# Mutating a helical minibinder against CbpM

The target is the chaperone modulatory protein CbpM from Alphaproteobacteria. Its binding site is a helical surface where hydrophobic side chains lie between an arginine-rich edge and a largely acidic one.

Target sequence: MTLTEEELIKTISRLTSDRLSDYLAAEIVIPEHSDRGLVYQSIDVARLELACELHEQYDMEADALSMMISLIDQMHGLRAELREVLGAVEAQPEPVRQQMIEVISTARLHRR

Starting binder: DKEDLIEYLKDILYVLKPLYKLQKKKVKRAIDNGDDEDEVDKLKDKAKKLGIYIKRVKKEIKELEAQ

Predicted starting complex, target first:
């Protein structure tokens, strides 16, 4: 579930220590402190794989990558909050749920 | 957690699929325009690599969902 830097570099073949250093400085990933030292979560592997792919394919440098990853992280967070709100709506009795859906649909039709 | 990772991988696909579609269009335009063969090959390689990456992400999502 968590990976050390050594394990991370072995998992992501295109990742080097120098490139990881650049991505850490740009806060593309932020490791956690643990008994094993600094460790990375599975979601950090996904971030780093995307960063490596975009760098390789589009020559995207660390600053631009940081902006892209930040936007994806923000979208991810917003989608998680939306799922929580929709879960609360789904938990309501049928008449209330249907009324809420109707209000939301009307608001979306008037959005610019 | 696993659900959070699945959703993040879906967000990554949201970025990659339009990029892949655009890259395929660039390849077609380059062929239609009669562009240099080496340049066309570079564009094709980008499309191939994006497609492979998209397939890997989709496979990872399916494997996580099956757990």
């Amino acid at each position: 579930m968590t990976l050390t830097e050594e394990e991370l570099i072995k998992t992501i073949s295109r990742l080097t220590s120098d490139r990881l250093s650049d991505y850490l400085a740009a806060e593309i990933v932020i490791p956690e402190h643990s008994d094993r030292g600094l460790v990375y979560q599975s979601i950090d592997v996904a971030r780093l794989e995307l960063a490596c792919e975009l760098h390789e394919q589009y020559d995207m440098e660390a600053d631009a990558l940081s902006m892209m990853i930040s936007l994806i992280d923000q979208m991810h967070g917003l989608r998680a909050e939306l799922r929580e709100v929709l879960g609360a709506v789904e938990a309501q009795p049928e008449p209330v749920r249907q009324q809420m859906i109707e209000v939301i649909s009307t608001a979306r039709l008037h959005r610019r | 957690d696993k659900e959070d990772l699945i959703e993040y991988l879906k967000d990554i696909l949201y970025v990659l699929k339009p990029l892949y579609k655009l890259q395929k269009k660039k390849v077609k335009r380059a062929i239609d325009n009669g562009d240099d063969e080496d340049e066309v090959d570079k564009l094709k390689d980008k499309a191939k690599k994006l497609g492979i990456y998209i397939k890997r992400v989709k496979k990872e999502i399916k494997e996580l969902e099956a757990q």

All structures and binding effects described here are computed, and none has been measured.

The binder has 67 residues and two helices. Helix 1 lies across the target's Ile43, Ile72, Met75 and His76, while helix 2 meets the target's Leu50, Glu53 and Gln57. Each design is made from the parent, meaning the best design so far, and compared with it.

## 1. Leu5 to Phe, Gln23 to His, Lys49 to Gln, Tyr53 to Phe

In helix 1, Leu5 rests on target Ser42 and Ile43, and Gln23 grazes target Tyr58. In helix 2, Lys49 pairs with target Glu56 and lies against Gln57, while Tyr53 hydrogen-bonds to the backbone of target Leu50.

Together, the mutations are predicted to impair binding. His23 gains hydrogen bonds to target Gln57 and Tyr58, but Phe53 loses the backbone bond and Gln49 only brushes the surface. The losses may outweigh the gains, though no single mutation can be blamed.

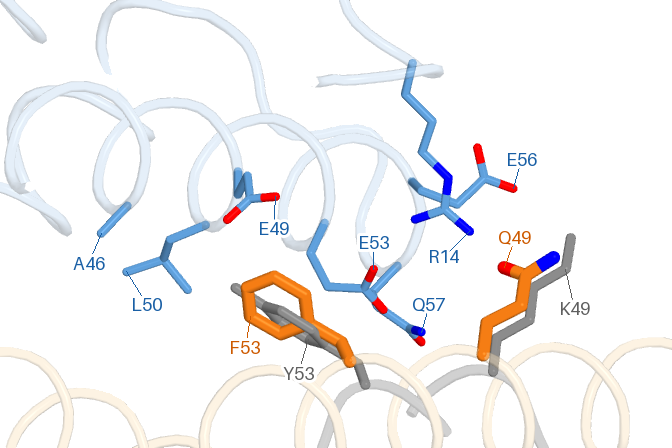
Tyr53 to Phe and Lys49 to Gln near target Leu50, Glu53, Glu56 and Gln57, with old side chains gray, new ones orange and target residues blue. In every panel, a dashed line is a polar contact in that particular model; some don't hold up in repeat predictions, and the text doesn't count them.

## 2. Glu7 to Asp, Arg56 to Gln

Glu7, in helix 1, forms salt bridges with target Arg79 and Arg83. Arg56, in helix 2, sits near the like charge of target Arg14.

This design is less likely to bind, by the model. Gln56 removes the charge conflict, but Asp7 pairs only with target Arg83, probably because it is too short to span both arginines.

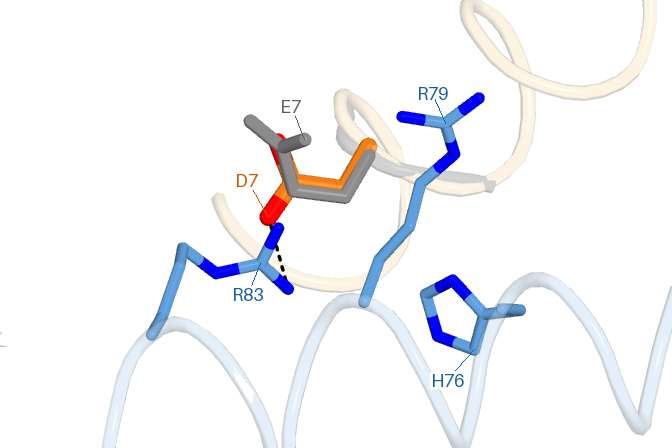
Glu7 to Asp beside target His76, Arg79 and Arg83.

## 3. Asp4 to Ile, Leu5 to Pro, Asp11 to Gly, Lys46 to Arg

Asp4 and Asp11 of helix 1 both hydrogen-bond to target His76, and Asp11 also pairs with target Arg79. Leu5 touches target Ile43, and Lys46 of helix 2 bonds to the backbone of target Gln57.

The combination is predicted to be strongly deleterious, and the binder cannot be placed reliably. Proline and glycine both destabilize helices, so helix 1 may be losing its shape along with its polar contacts.

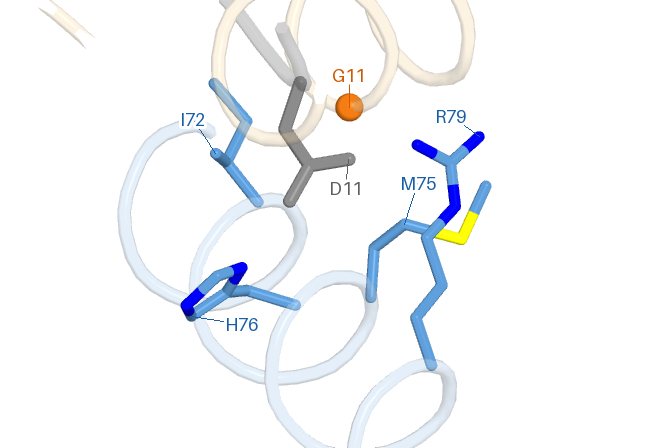
Asp11 to Gly with target Met75, His76 and Arg79.

## 4. Tyr8 to Lys, Leu9 to Lys, Asp11 to Asn, Tyr53 to His

Tyr8 of helix 1 nestles among target Ile43, Ala46, Arg47, Ile72 and His76, and hydrogen-bonds to Asp73. Leu9 skims target Ala46, Asp11 pairs with target Arg79, and Tyr53 lies on target Leu50 and Glu53.

These mutations are predicted to diminish binding greatly. No dependable arrangement emerges, but a lysine would plausibly fit poorly in the partly hydrophobic pocket that held the ring.

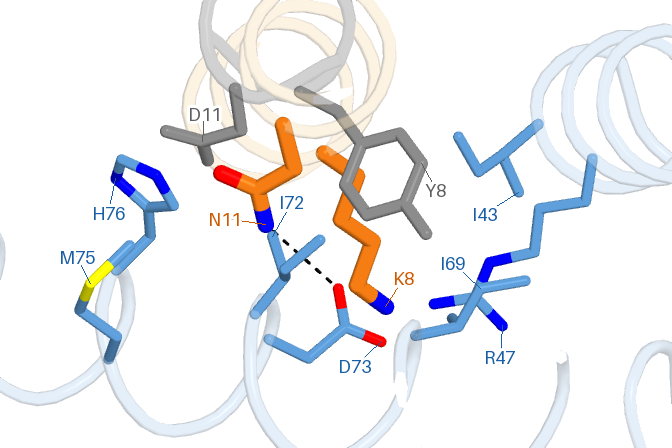
Tyr8 to Lys and Asp11 to Asn among target Ile43, Ile72, Asp73 and His76.

## 5. Leu5 to Met, Tyr8 to Glu

Leu5 sits on target Ser42 and Ile43, one turn from Tyr8 in its pocket.

By the model, the design is far less likely to bind, and its position is unresolved. Methionine is a mild replacement, so suspicion falls on Glu8, which would remove the ring and bring a negative charge toward target Asp73.

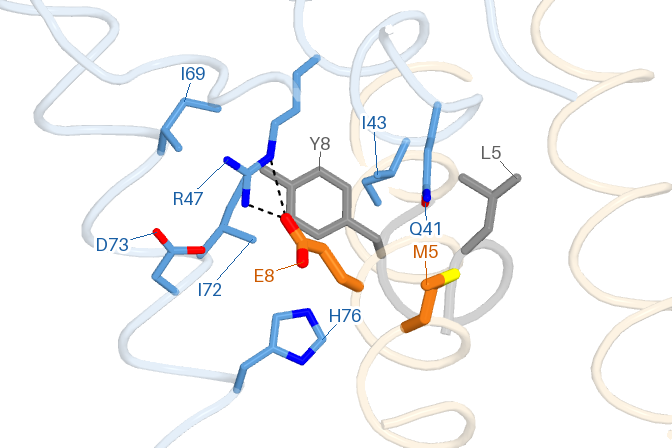
Tyr8 to Glu and Leu5 to Met near target Ile43, Arg47 and Asp73.

## 6. Asp4 to Tyr, Val15 to Asp

Asp4 bonds to target His76, and Val15, farther along helix 1, touches target Ile72.

The pair is predicted to impair binding severely, leaving no trustworthy complex to inspect. Pressing a carboxylate against isoleucine is probably costly, although the bulky Tyr4 could also contribute.

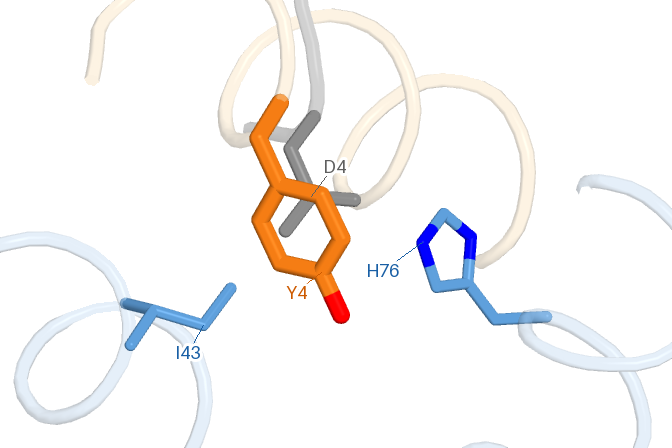
Asp4 to Tyr with target Ile43 and His76.

## 7. Asp4 to Glu, Leu5 to Glu

Near the start of helix 1, Asp4 bonds to target His76 while Leu5 covers target Ser42 and Ile43.

The change is predicted to be deleterious. Glu4 trades the hydrogen bond for contact with target Ile43, and Glu5 touches only target Ser42. Acidic side chains are presumably poorer cover for that isoleucine than leucine is.

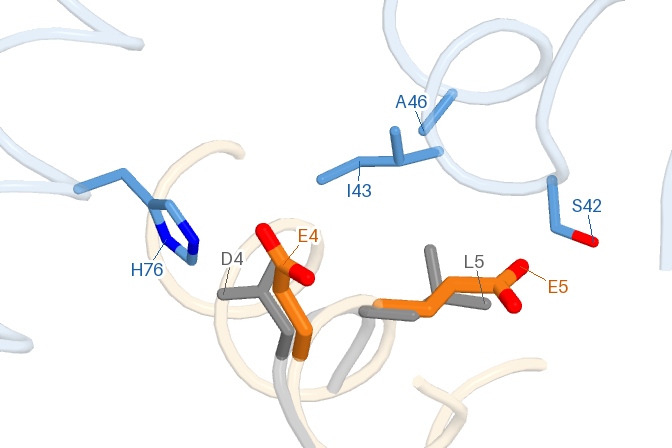
Leu5 to Glu and Asp4 to Glu beside target Ser42, Ile43 and His76.

## 8. Asp11 to Thr, Lys46 to Arg

Asp11 lies against target Met75, bonds to His76 and forms a salt bridge with Arg79. Lys46 contacts target Gln57, including a bond to its backbone.

This pair is predicted to improve binding, and the design becomes the parent. Thr11 keeps the same neighbors and hydrogen-bonds to target Arg79, which also gains a bond to the backbone of binder Glu7. Arg46 retains its backbone bond and reaches target Tyr58. Threonine's methyl group may suit the methionine, and arginine's flat end the aromatic ring, but their contributions cannot be separated.

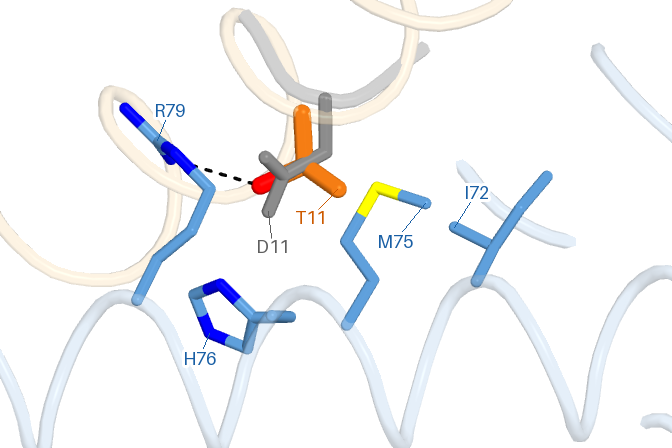
Asp11 to Thr against target Met75, His76 and Arg79.

## 9. Asp4 to Glu, Tyr8 to Asn, Leu9 to Ser, Tyr53 to Arg

Asp4 bonds to target His76, Tyr8 fills its pocket, Leu9 lightly meets target Ala46, and Tyr53 covers target Leu50.

The set is predicted to diminish binding sharply, with no settled placement. Replacing two rings and a leucine with polar side chains likely strips away too much packing surface.

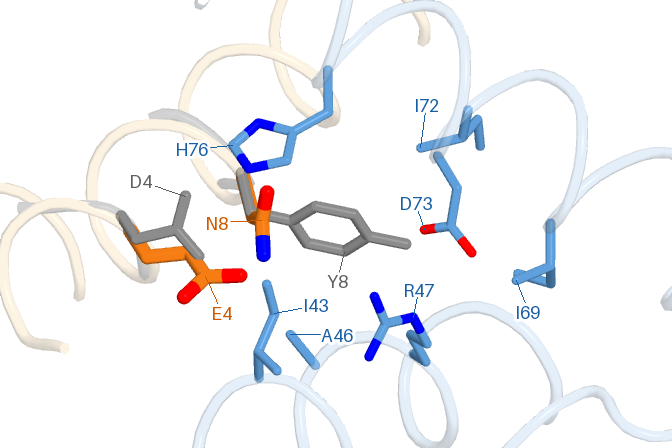
Tyr8 to Asn and Asp4 to Glu, laid onto the parent's pose, near target Ile43, Asp73 and His76.

## 10. Glu7 to Ser, Tyr8 to Gln, Thr11 to Tyr, Arg56 to Phe

Glu7 and Thr11 both engage target Arg79, Tyr8 bonds to target Asp73, and Arg56 lies near target Arg14.

The model makes this design much less likely to bind and leaves its docking uncertain. Serine cannot form the salt bridges, glutamine probably underfills the pocket, and Tyr11 may crowd its neighbors.

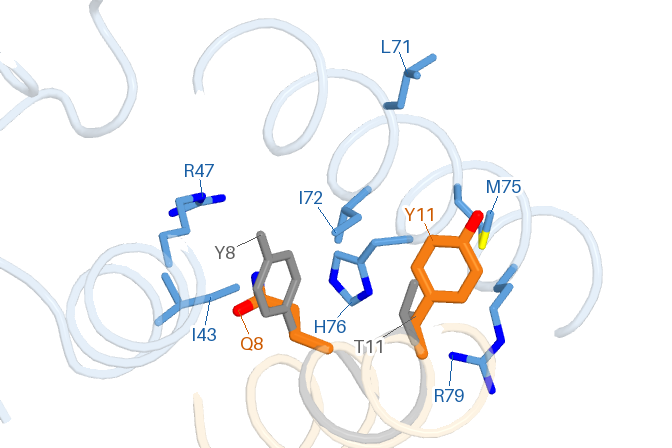
Tyr8 to Gln and Thr11 to Tyr, superposed on the parent's pose, with target Ile72, Met75, His76 and Arg79.

## 11. Asp4 to Phe, Tyr53 to Asp

Asp4 bonds to target His76, and Tyr53 rests on target Leu50 and Glu53.

The two mutations are predicted to be highly deleterious. The resulting contacts are too uncertain to read, but Asp53 would replace a ring with an acid near target Glu49 and Glu53, suggesting repulsion. Phe4 may add to the cost.

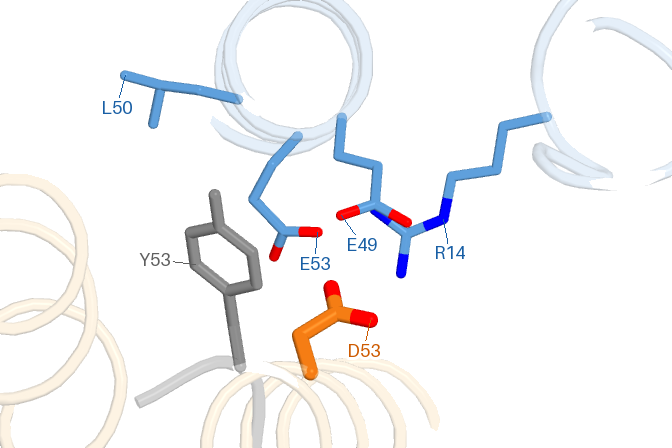
Tyr53 to Asp near target Glu49, Leu50 and Glu53.

## 12. Leu5 to Ala, Tyr8 to Trp, Tyr53 to Leu, Arg56 to Tyr

Leu5 and Tyr8 share target Ile43, Tyr53 bonds to the backbone of target Leu50, and Arg56 neighbors target Arg14.

This set is predicted to impair binding greatly, and no clear binding mode remains. The pocket may need tyrosine's size and hydroxyl more than aromaticity alone, though the accompanying mutations cloud that reading.

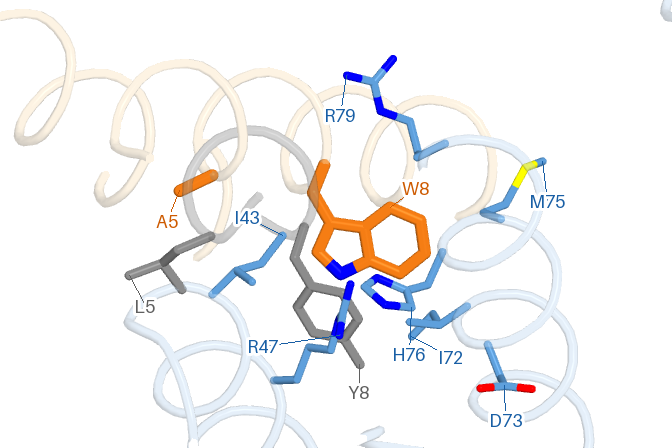
Tyr8 to Trp and Leu5 to Ala among target Ile43, Arg47, Asp73 and His76.

## 13. Asp1 to Ser, Tyr14 to Ile, Leu19 to Met, Val27 to Ala

In helix 1, Tyr14 touches target Met75 and Leu19 touches target Tyr58. Neither the binder's terminal Asp1 nor its Val27 makes lasting contact.

The mutations are predicted to boost binding, and all pass into the new parent. Ile14 now lies against target Arg79, Met19 stays on target Tyr58, and the other two remain off the interface. A closer hydrophobic fit is possible, but the contacts do not clearly explain the gain.

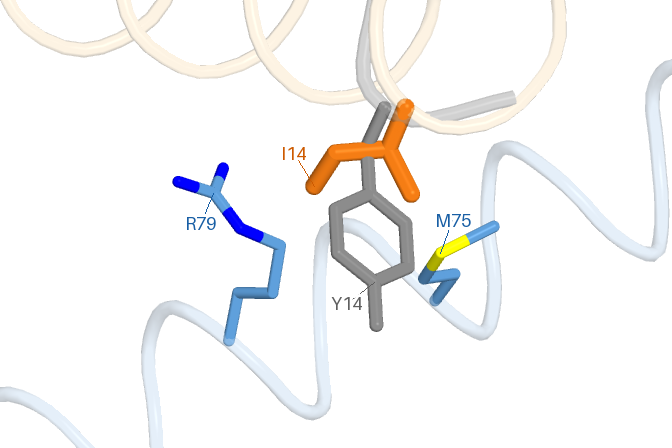
Tyr14 to Ile beside target Met75 and Arg79.

## 14. Asp4 to Trp, Leu5 to Val, Lys49 to Arg, Arg56 to Val

In this parent, Asp4 bonds to target His76, Leu5 touches target Ser42, Lys49 rests on target Gln57, and Arg56 remains near target Arg14.

The design is far less likely to bind, by the model. Yet Trp4 engages target His76 and Ala80, Val5 meets target Ile43, and Arg49 pairs with target Glu53 and Glu56. Arg49 also approaches target Arg14, a possible repulsion, but the contacts hardly account for so large a loss.

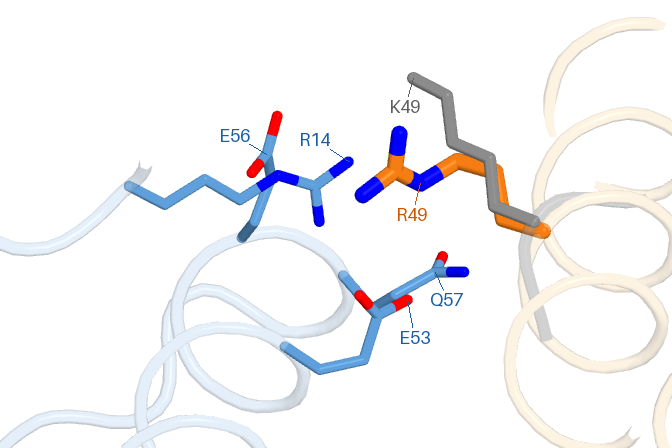
Lys49 to Arg among target Arg14, Glu53, Glu56 and Gln57.

## 15. Lys49 to Asn, Glu60 to Gln

On helix 2, Lys49 lies against target Gln57, and Glu60 sits near the like charge of target Glu49.

The pair is predicted to be beneficial, and both mutations are carried forward. Asn49 keeps its contact, while Gln60 just brushes target Glu49. Binder Leu16 picks up target Leu50 as binder Val15 leaves target Ile72. Relief of acid–acid repulsion is a reasonable explanation, although neither mutation is tested alone.

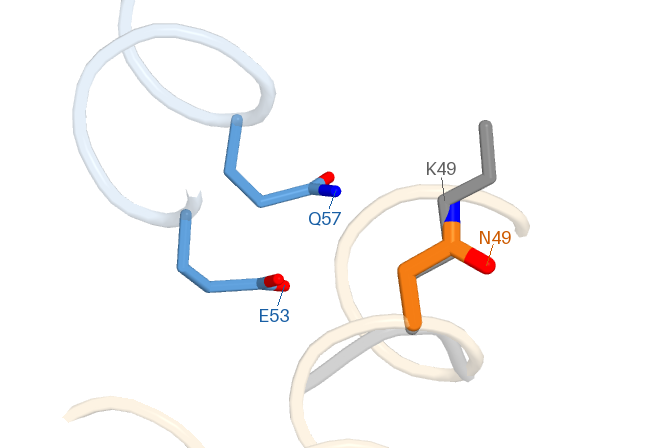
Lys49 to Asn beside target Glu53 and Gln57.

## 16. Tyr53 to Phe, Glu63 to Asp

Tyr53 covers target Leu50 and Glu53 and bonds to the former's backbone. Glu63, late in helix 2, has no persistent target partner.

The change is predicted to be neutral, so the parent stays. Phe53 loses the hydrogen bond but keeps the packing and adds target Glu49, which also pairs with binder Arg56. The ring seems to matter more than its hydroxyl, unless the new contacts mask a loss.

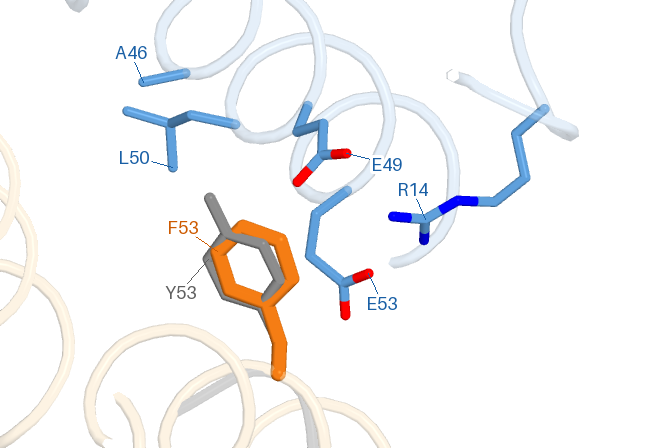
Tyr53 to Phe against target Glu49, Leu50 and Glu53.

## The final design

Design 15 is the best overall and, by the model, is far more likely to bind than the start, with a confidently predicted interface. It carries Thr11 and Arg46 from design 8, Ser1, Ile14, Met19 and Ala27 from design 13, and its own Asn49 and Gln60.

Final binder: SKEDLIEYLKTILIVLKPMYKLQKKKAKRAIDNGDDEDEVDKLKDRAKNLGIYIKRVKKQIKELEAQ

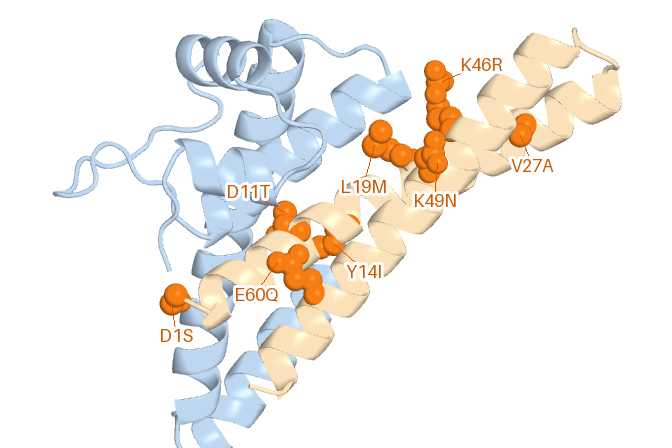
The whole final complex, with the target pale blue, the binder pale orange and side chains that differ from the start as orange spheres.

## What CbpM wants from a binder

On helix 1, the predictions favor keeping Tyr8 in the pocket formed by target Ile43, Ile72, Asp73 and His76. Every design replacing it is predicted to bind much worse, though each carries other mutations. They also favor Asp4 for target His76, a Glu7 long enough to reach target Arg79 and Arg83, and a compact Thr11. Binder Leu5, Ile12, Ile14, Val15, Leu16 and Met19 supply a hydrophobic face toward target Ser42, Leu50, Met75 and Tyr58.

On helix 2, the favored pattern is Arg46 against target Gln57 and Tyr58, tyrosine or phenylalanine at 53 over target Leu50, and neutral amides at 49 and 60.

The predictions disfavor designs with proline or glycine inside helix 1, acids at packing positions 5, 8, 15 and 53, or bulky hydrophobic residues at 4. Extra salt bridges and hydrogen bonds do not by themselves ensure better predicted binding.